# Reshaping a minibinder for a Halomonas HTH domain protein

An arginine stands out from a helix of the target, an HTH domain protein from Halomonas, with leucine and isoleucine side chains close by. Its long stem and charged tip offer a binder both nonpolar and polar chemistry.

Target sequence: MSTASHTCDTDPSDPPPRRCPDLDVRDLEQRTRLMRIITRLIAISDLGSRDIARRAGLPMQKISDLLAGRLEQLTLDELRTLRRTIDPEFTAS

Starting binder, a three-helix minibinder of 88 residues: MNDVQKIEKIMKKFKFMSKQFQKNIKKLLKKSSPKNREILIKIFEPLVDEDQEIVKIFEEYKEKIKKGGKKFDIKKLKKILLKPLENL

The two are predicted to dock like this:
């Protein structure tokens, strides 16, 4: 018996959300908040950028993008992974 | 590494991020519509202020260590640095 839930891409005919920056504002707010938390956790940790990238399973370029504030280069999922990796207590409590 | 050096290492991470962060935020604001610009300013303005405030906290802590009154207490410093994020 197959247990794979098929979460279809539900509607390929949907136009993408507006191409203008308006749709990016909410996403950027969430990314900015996460980047802010993550950069503080990195600064307080004894971990170097290489160690952080290794633990998160992300390329070093993503850590460089984070530190440079290049919000468009990191997804929400990547930021959530970084937060979880650097401070597991935030996810466990 | 002595306590002052530990603080300086941490501060480099904050200073570097703040400088680059501000530059990229300014680019985003210039590209945004006036309505979106207002929203983004409210999101980003506290981040810029917090970065500068955090640098001041590190400098004050470092001075107190240099004058011999304090030891480096990473747990207390973490608490001070993370407190503004609790109000988000």
């Amino acid at each position: 018996m197959s247990t794979a839930s098929h979460t279809c891409d539900t509607d390929p005919s949907d136009p993408p959300p507006r191409r203008c920056p308006d749709l990016d504002v909410r996403d950027l707010e969430q990314r900015t908040r996460l980047m802010r938390i993550i950069t503080r956790l990195i600064a307080i940790s004894d971990l170097g950028s290489r160690d952080i990238a290794r633990r998160a399973g992300l390329p070093m370029q993503k850590i460089s993008d984070l530190l440079a504030g290049r919000l468009e280069q990191l997804t929400l999922d990547e930021l959530r992974t970084l937060r979880r990796t650097i401070d597991p207590e935030f996810t466990a409590s | 590494m002595n306590d002052v050096q530990k603080i300086e290492k941490i501060m480099k991470k904050f200073k570097f991020m703040s400088k680059q962060f501000q530059k990229n935020i300014k680019k985003l604001l210039k590209k945004s519509s006036p309505k979106n610009r207002e929203i983004l300013i409210k999101i980003f303005e506290p981040l810029v202020d917090e970065d500068q405030e955090i640098v001041k906290i590190f400098e004050e802590y470092k001075e107190k260590i240099k004058k011999g009154g304090k030891k480096f207490d990473i747990k207390k410093l973490k608490k001070i640095l993370l407190k503004p994020l609790e109000n988000l």

Everything said here about binding comes from a computed assessment of a modelled interface, so neither structures nor outcomes are measurements. Each step makes replacements in the working design, the best binder so far, and is compared with it. The starting binder cannot be placed reliably on the target.

## Step 1: Lys31Tyr + Lys78Ile

The pair under evaluation is Lys31Tyr + Lys78Ile, and the resulting binder is predicted to be looser than the starting one. Binder helices 1 and 3 each lose a positive charge, to an aromatic and a branched side chain respectively. Neither version settles into a dependable pose, so contacts cannot explain the decline. The starting sequence remains the working design.

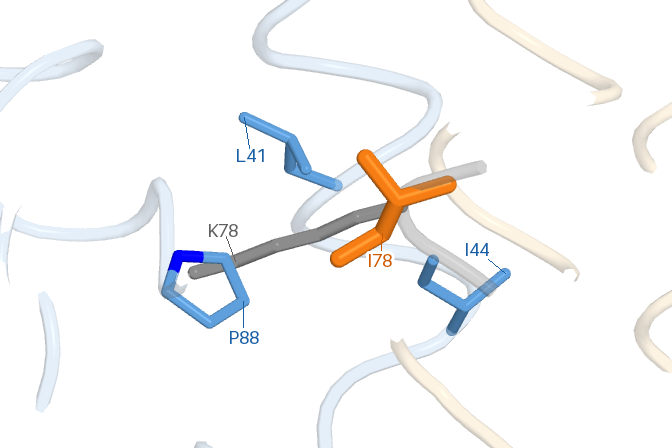
Lys78Ile near target Leu41, Ile44 and Pro88, with the old binder overlaid on the new pose, the old side chain gray, the new one orange and target residues blue. These views use one predicted model apiece and draw its polar contacts as dashes; the description keeps to bonds found in a majority of the models.

## Step 2: Phe14His + Asn36Asp

Modelling Phe14His + Asn36Asp suggests poorer binding. A hydrophobic ring in binder helix 1 becomes smaller and more polar, while an amide in helix 2 becomes an acid. Placement stays uncertain, neither replacement can be singled out, and both are dropped.

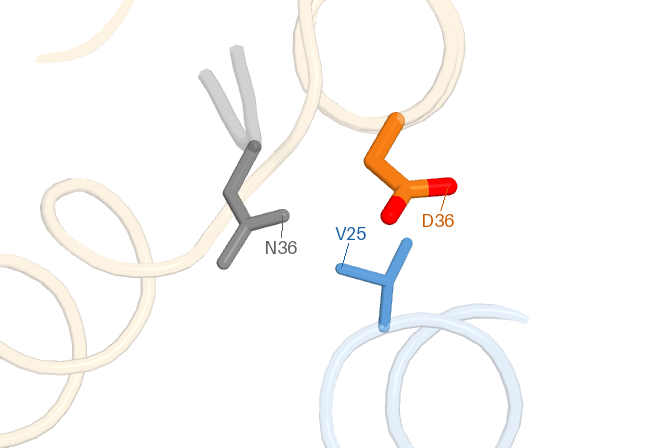
Asn36Asp near target Val25, with the old binder overlaid on the new pose.

## Step 3: Glu50His + Lys78Asp

In this step, Glu50His + Lys78Asp renders the binder less sticky in the prediction. Binder helix 2 loses a negative charge, and position 78 in helix 3 flips from positive to negative. There are still no trustworthy contacts to interpret, and the working design stands.

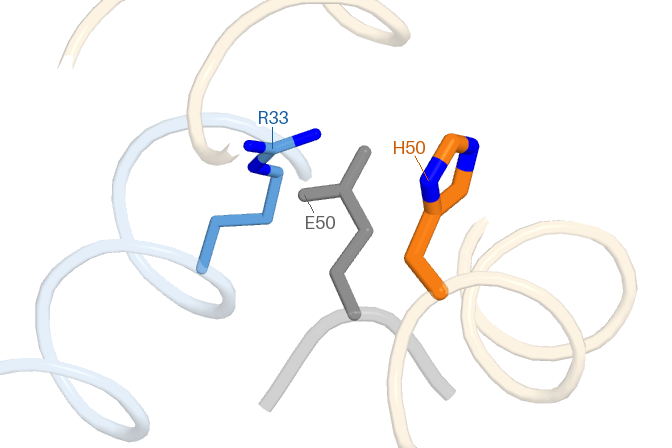
Glu50His near target Arg33, with the old binder overlaid on the new pose.

## Step 4: Lys31Asp + Leu47Pro

As for binding, the Lys31Asp + Leu47Pro variant is predicted to be impaired. Alongside a charge reversal in binder helix 1, it puts proline into helix 2. Proline lacks the backbone hydrogen that a helix needs, which may contribute, but no reliable pose supports an explanation. The pair is discarded.

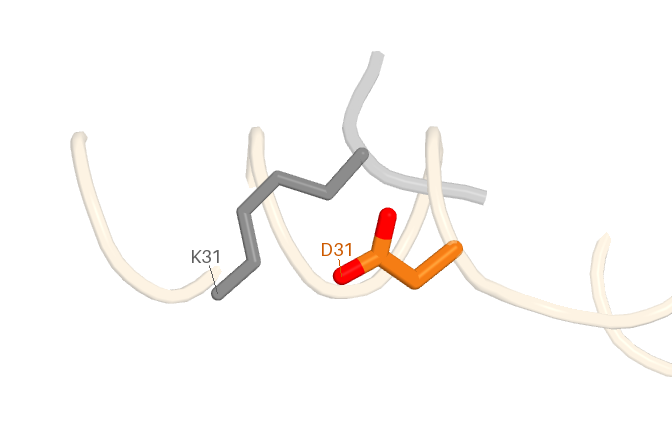
Lys31Asp, with the old binder overlaid on the new pose and no target residue near enough to draw.

## Step 5: Ile74Lys + Leu88Glu

Next comes Ile74Lys + Leu88Glu, and the resulting binder is predicted to be far tighter than the working design. A credible pose now emerges. Lys74, in binder helix 3, lies against target Ile44 and forms a salt bridge with target Asp46. Glu88, at the binder's tail, pairs with target Arg33.

Both replacements exchange a hydrophobic side chain for a charge that meets its opposite. This plausibly helps fix the binder's orientation, although their shares of the gain cannot be separated. Both enter the working design.

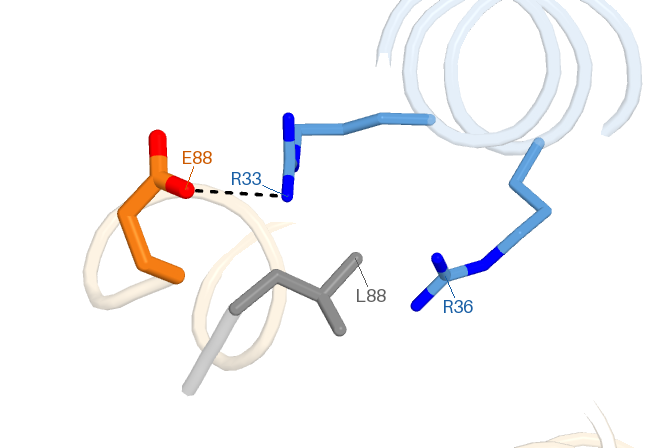
Leu88Glu with target Arg33 and Arg36.

## Step 6: Leu77Trp

The calculation for Leu77Trp suggests poorer binding. Leu77, in binder helix 3, only grazes target Ile44, and the much larger tryptophan does no more. Instead the pose moves: binder Phe16 trades target Arg40 for Met35, and binder Gln20 leaves target Ala68. The bulky ring seems to disturb the fit without adding useful surface, so leucine stays.

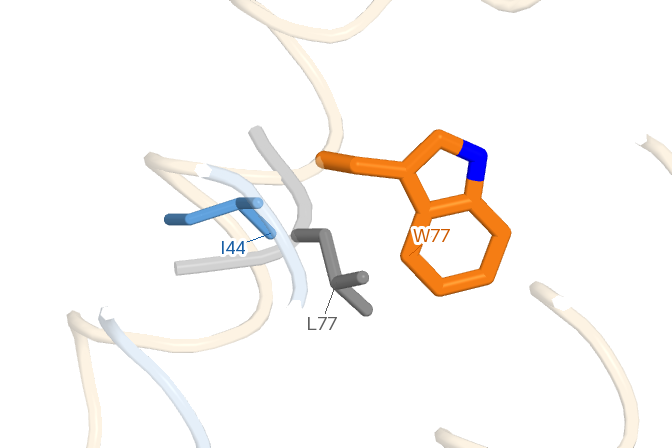
Leu77Trp beside target Ile44, with the old binder overlaid on the new pose.

## Step 7: Asn36Asp + Ile43Met

Here Asn36Asp + Ile43Met leaves the binder about as sticky as before in the model. Both positions lie in binder helix 2. Residue 36 moves its contact from target Asp22 to Leu23, while Met43 keeps the isoleucine's contact with target Glu29 and also reaches Leu28. Binder Glu88 loses its salt bridge to target Arg33. These changes may cancel or may each matter little, and the pair is not kept.

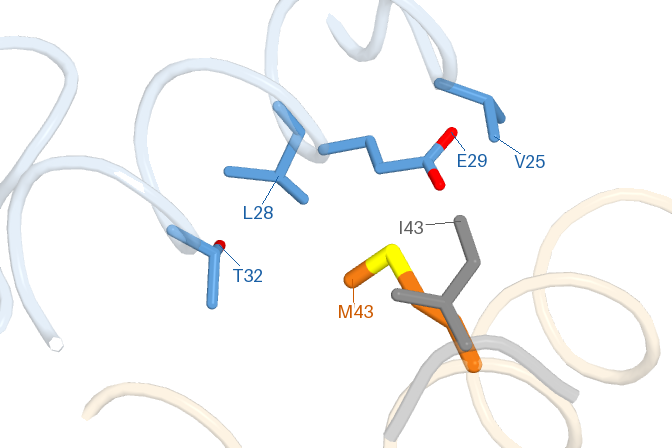
Ile43Met among target Val25, Leu28, Glu29 and Thr32.

## Step 8: Lys13Arg + Lys78Arg

Predicted binding of the Lys13Arg + Lys78Arg variant is improved. Lys13, in binder helix 1, has no lasting partner, whereas Arg13 hydrogen bonds to the backbone of target Ser45 and Leu47, in the loop just beyond a helix. Arginine's broad tip carries several hydrogen bond donors, which suits exposed backbone carbonyls.

In binder helix 3, Arg78 keeps the lysine's contacts with target Leu41 and Ile44 and its salt bridge to Asp87. It now rests against target Pro88 and Glu89, though the salt bridge to Glu89 goes. The clearer new interaction is at position 13, but this step tests only the pair. Both are carried forward.

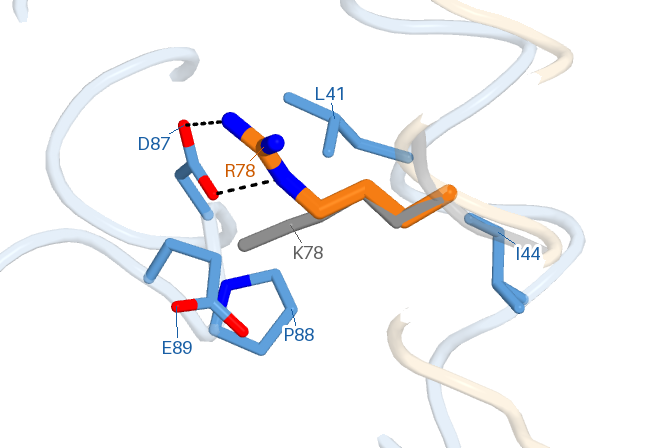
Lys78Arg with target Leu41, Ile44, Asp87, Pro88 and Glu89.

## Step 9: Arg13Met

With Arg13Met under evaluation, the binder is predicted to be far looser than the working design. Methionine is long and flexible, but its side chain cannot donate the hydrogen bonds to target Ser45 and Leu47. It ends up against target Arg36 as the pose shifts, and binder Phe14 loses contact with target Arg40. This lone replacement suggests that Arg13 anchors the binder, and the arginine stays.

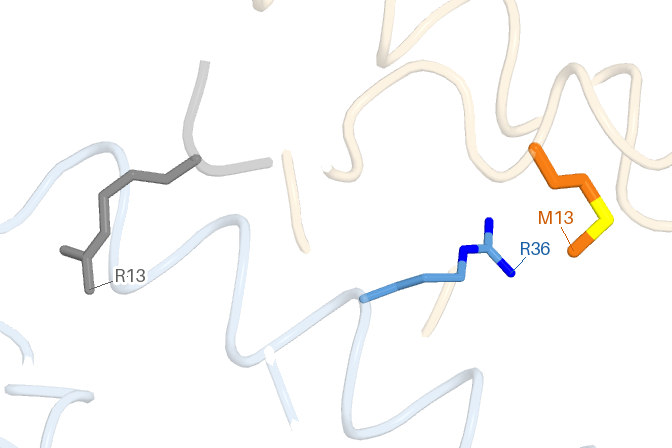
Arg13Met near target Arg36, with the old binder overlaid on the new pose.

## Step 10: Arg13Ile

Modelling Arg13Ile suggests much poorer binding. Isoleucine is short, branched and nonpolar, with nothing to offer the backbone of the target's loop, and the binder can no longer be placed with confidence. As with methionine, losing the hydrogen bonding tip is the likely cause. The working design is unchanged.

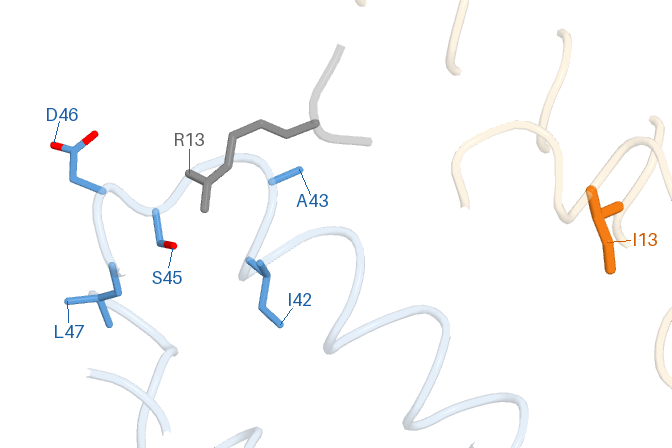
Arg13Ile near target Ile42, Ala43, Ser45, Asp46 and Leu47, with the variant overlaid on the earlier design's pose.

## Step 11: Phe16Gln + Pro84Leu

In the prediction, Phe16Gln + Pro84Leu makes the binder scarcely more or less sticky. Phe16, in binder helix 1, merely brushes target Leu67, and glutamine finds no steady partner. Position 84, in helix 3, skims target Arg40 as either proline or leucine. Meanwhile, target Asp46 switches its salt bridge from binder Lys74 to Lys9. Both edited positions appear peripheral, and neither replacement is retained.

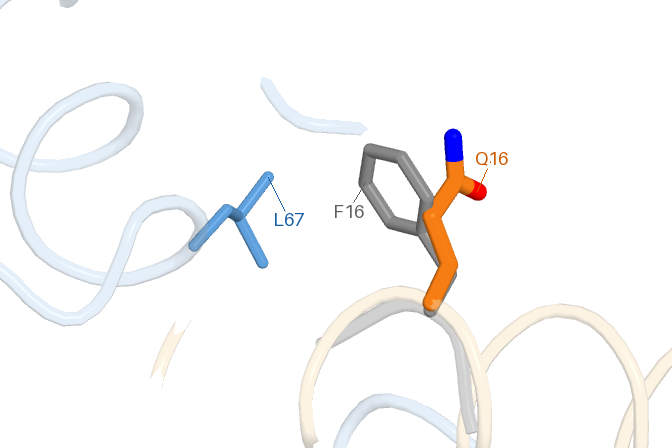
Phe16Gln near target Leu67.

## Step 12: Arg13Lys + Ile54Ala

The Arg13Lys + Ile54Ala variant has impaired predicted binding. Lysine preserves the charge at binder position 13 but not the hydrogen bonds to target Ser45 and Leu47. In binder helix 2, Ile54 leans on target Arg40, which the small alanine hardly reaches. The pose also shifts. Either replacement could cost binding, but lysine's lack of a partner suggests that charge alone cannot stand in for arginine. Both are dropped.

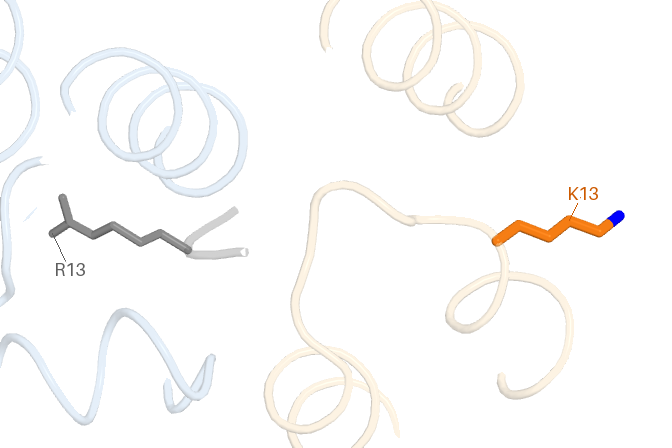
Arg13Lys, with the old binder overlaid on the new pose and no target residue near enough to draw.

## Step 13: Leu85Tyr

The replacement evaluated is Leu85Tyr, and the resulting binder is predicted to be tighter than the working design. Leu85, in binder helix 3, contacts target Arg36, Ile37 and Arg40 and makes a backbone hydrogen bond to Arg33. Tyrosine keeps all of this, lies against Arg33 as well, and hydrogen bonds to Arg36. Nearby, binder Asp51 gains a salt bridge with target Arg36.

A flat ring with a hydroxyl suits an arginine-rich surface, since it can cover the stems and engage the tips. That probably explains the gain, and Tyr85 joins the working design.

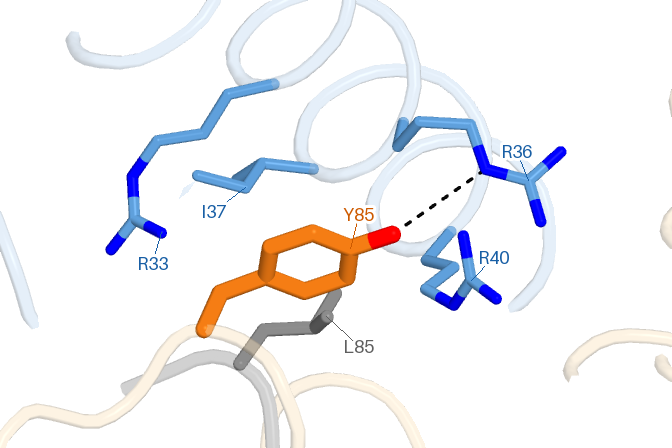
Leu85Tyr among target Arg33, Arg36, Ile37 and Arg40.

## Step 14: Ile10Val + Ile54Ser

The calculation for Ile10Val + Ile54Ser suggests better binding. In binder helix 1, the smaller valine keeps isoleucine's contacts with target Ala43 and Ile44. In helix 2, Ile54 by now hardly meets target Arg40, whereas serine hydrogen bonds to it. Binder Phe14 gains contact with target Thr39 and Ala43, although binder Glu50 loses its salt bridges to target Arg36 and Arg40.

Smaller side chains may let the helices sit closer, with serine offering a hydroxyl that alanine lacked in step 12. Neither replacement is tested alone, and both are carried forward.

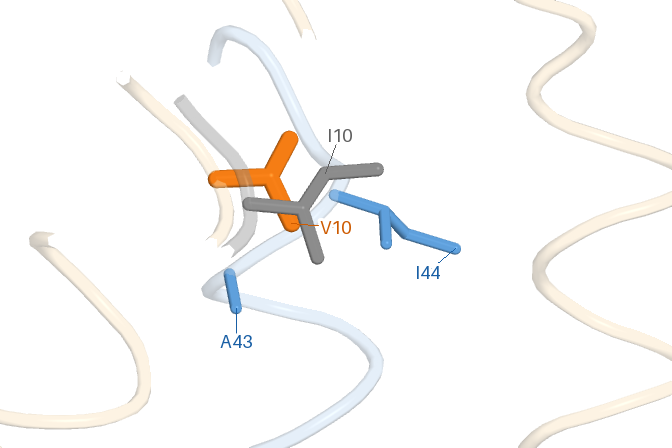
Ile10Val against target Ala43 and Ile44.

## Step 15: Met17Ile + Ile43Arg

In this step, Met17Ile + Ile43Arg renders the binder less sticky by prediction. Met17, in binder helix 1, spreads across target Thr39, Ile42, Ala43 and Leu67, and the shorter isoleucine loses Ala43. In binder helix 2, Arg43 forms a salt bridge with target Glu29 but gives up isoleucine's contact with Leu28. The new charge pair apparently fails to repay the lost nonpolar contact, and the working design stands.

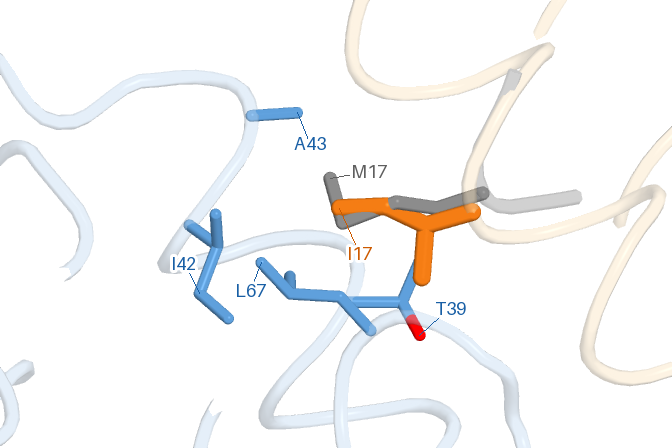
Met17Ile with target Thr39, Ile42, Ala43 and Leu67.

## Step 16: Met17Gln + Ile39Asp

As for binding, the Met17Gln + Ile39Asp variant is predicted to be severely impaired. Binder Gln17 touches target Thr39 and hydrogen bonds to its backbone, but abandons Ile42, Ala43 and Leu67. Ile39, in binder helix 2, rests on target Leu23 and Val25, while aspartate only grazes Val25. Binder Glu50 regains its salt bridges, yet these do not rescue the variant. Both replacements bring polar groups to hydrophobic patches, the likely reason for the drop, and neither is kept.

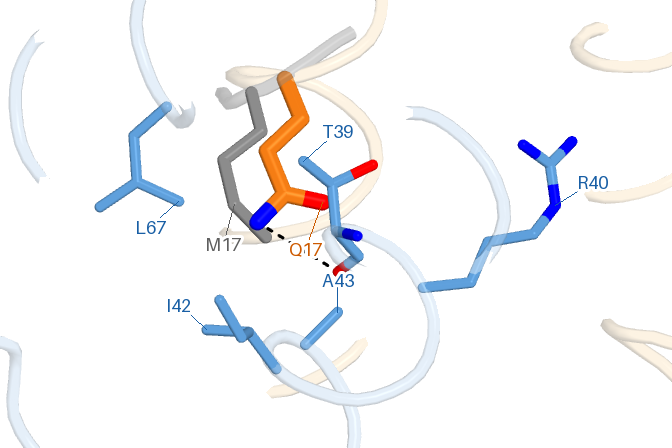
Met17Gln with target Thr39, Arg40, Ile42, Ala43 and Leu67.

## The resulting design

The best design is the one from step 14, carrying Ile10Val + Lys13Arg + Ile54Ser + Ile74Lys + Lys78Arg + Leu85Tyr + Leu88Glu. It is predicted to bind far better than the start, with a confidently modelled interface.

Final sequence: MNDVQKIEKVMKRFKFMSKQFQKNIKKLLKKSSPKNREILIKIFEPLVDEDQESVKIFEEYKEKIKKGGKKFDKKKLRKILLKPYENE

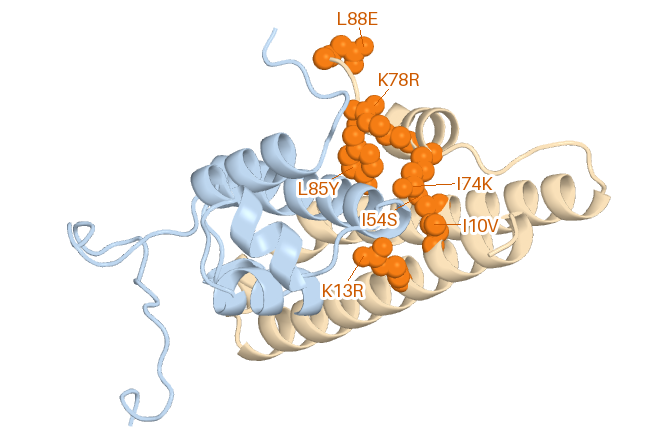
The whole final complex, with the target pale blue, the binder pale orange and side chains that differ from the start as orange spheres.

## What this target wants from a binder

The predictions most clearly favor arginine at binder position 13, where it hydrogen bonds to the backbone of target Ile42, Ser45 and Leu47. They also favor surrounding target Arg36 and Arg40 with mixed chemistry: the binder's Tyr85 and Phe14 supply rings, Asp51 a negative charge and Ser54 a small hydroxyl. Positive side chains at binder positions 74 and 78 suit target Asp46 and Asp87. Glu88 arrives with a large predicted gain, but its salt bridge does not persist.

Nonpolar side chains are favored on the remaining patches: binder Val10 at target Ala43 and Ile44, a flexible Met17 between target Thr39 and Leu67, and binder Ile39 and Ile43 along target Leu23, Val25 and Leu28.

The predictions argue against replacing binder Arg13 or putting tryptophan at position 77. On the evidence of paired replacements, they also discourage trading nonpolar contact at positions 17, 39 and 43 for a hydrogen bond or a charge.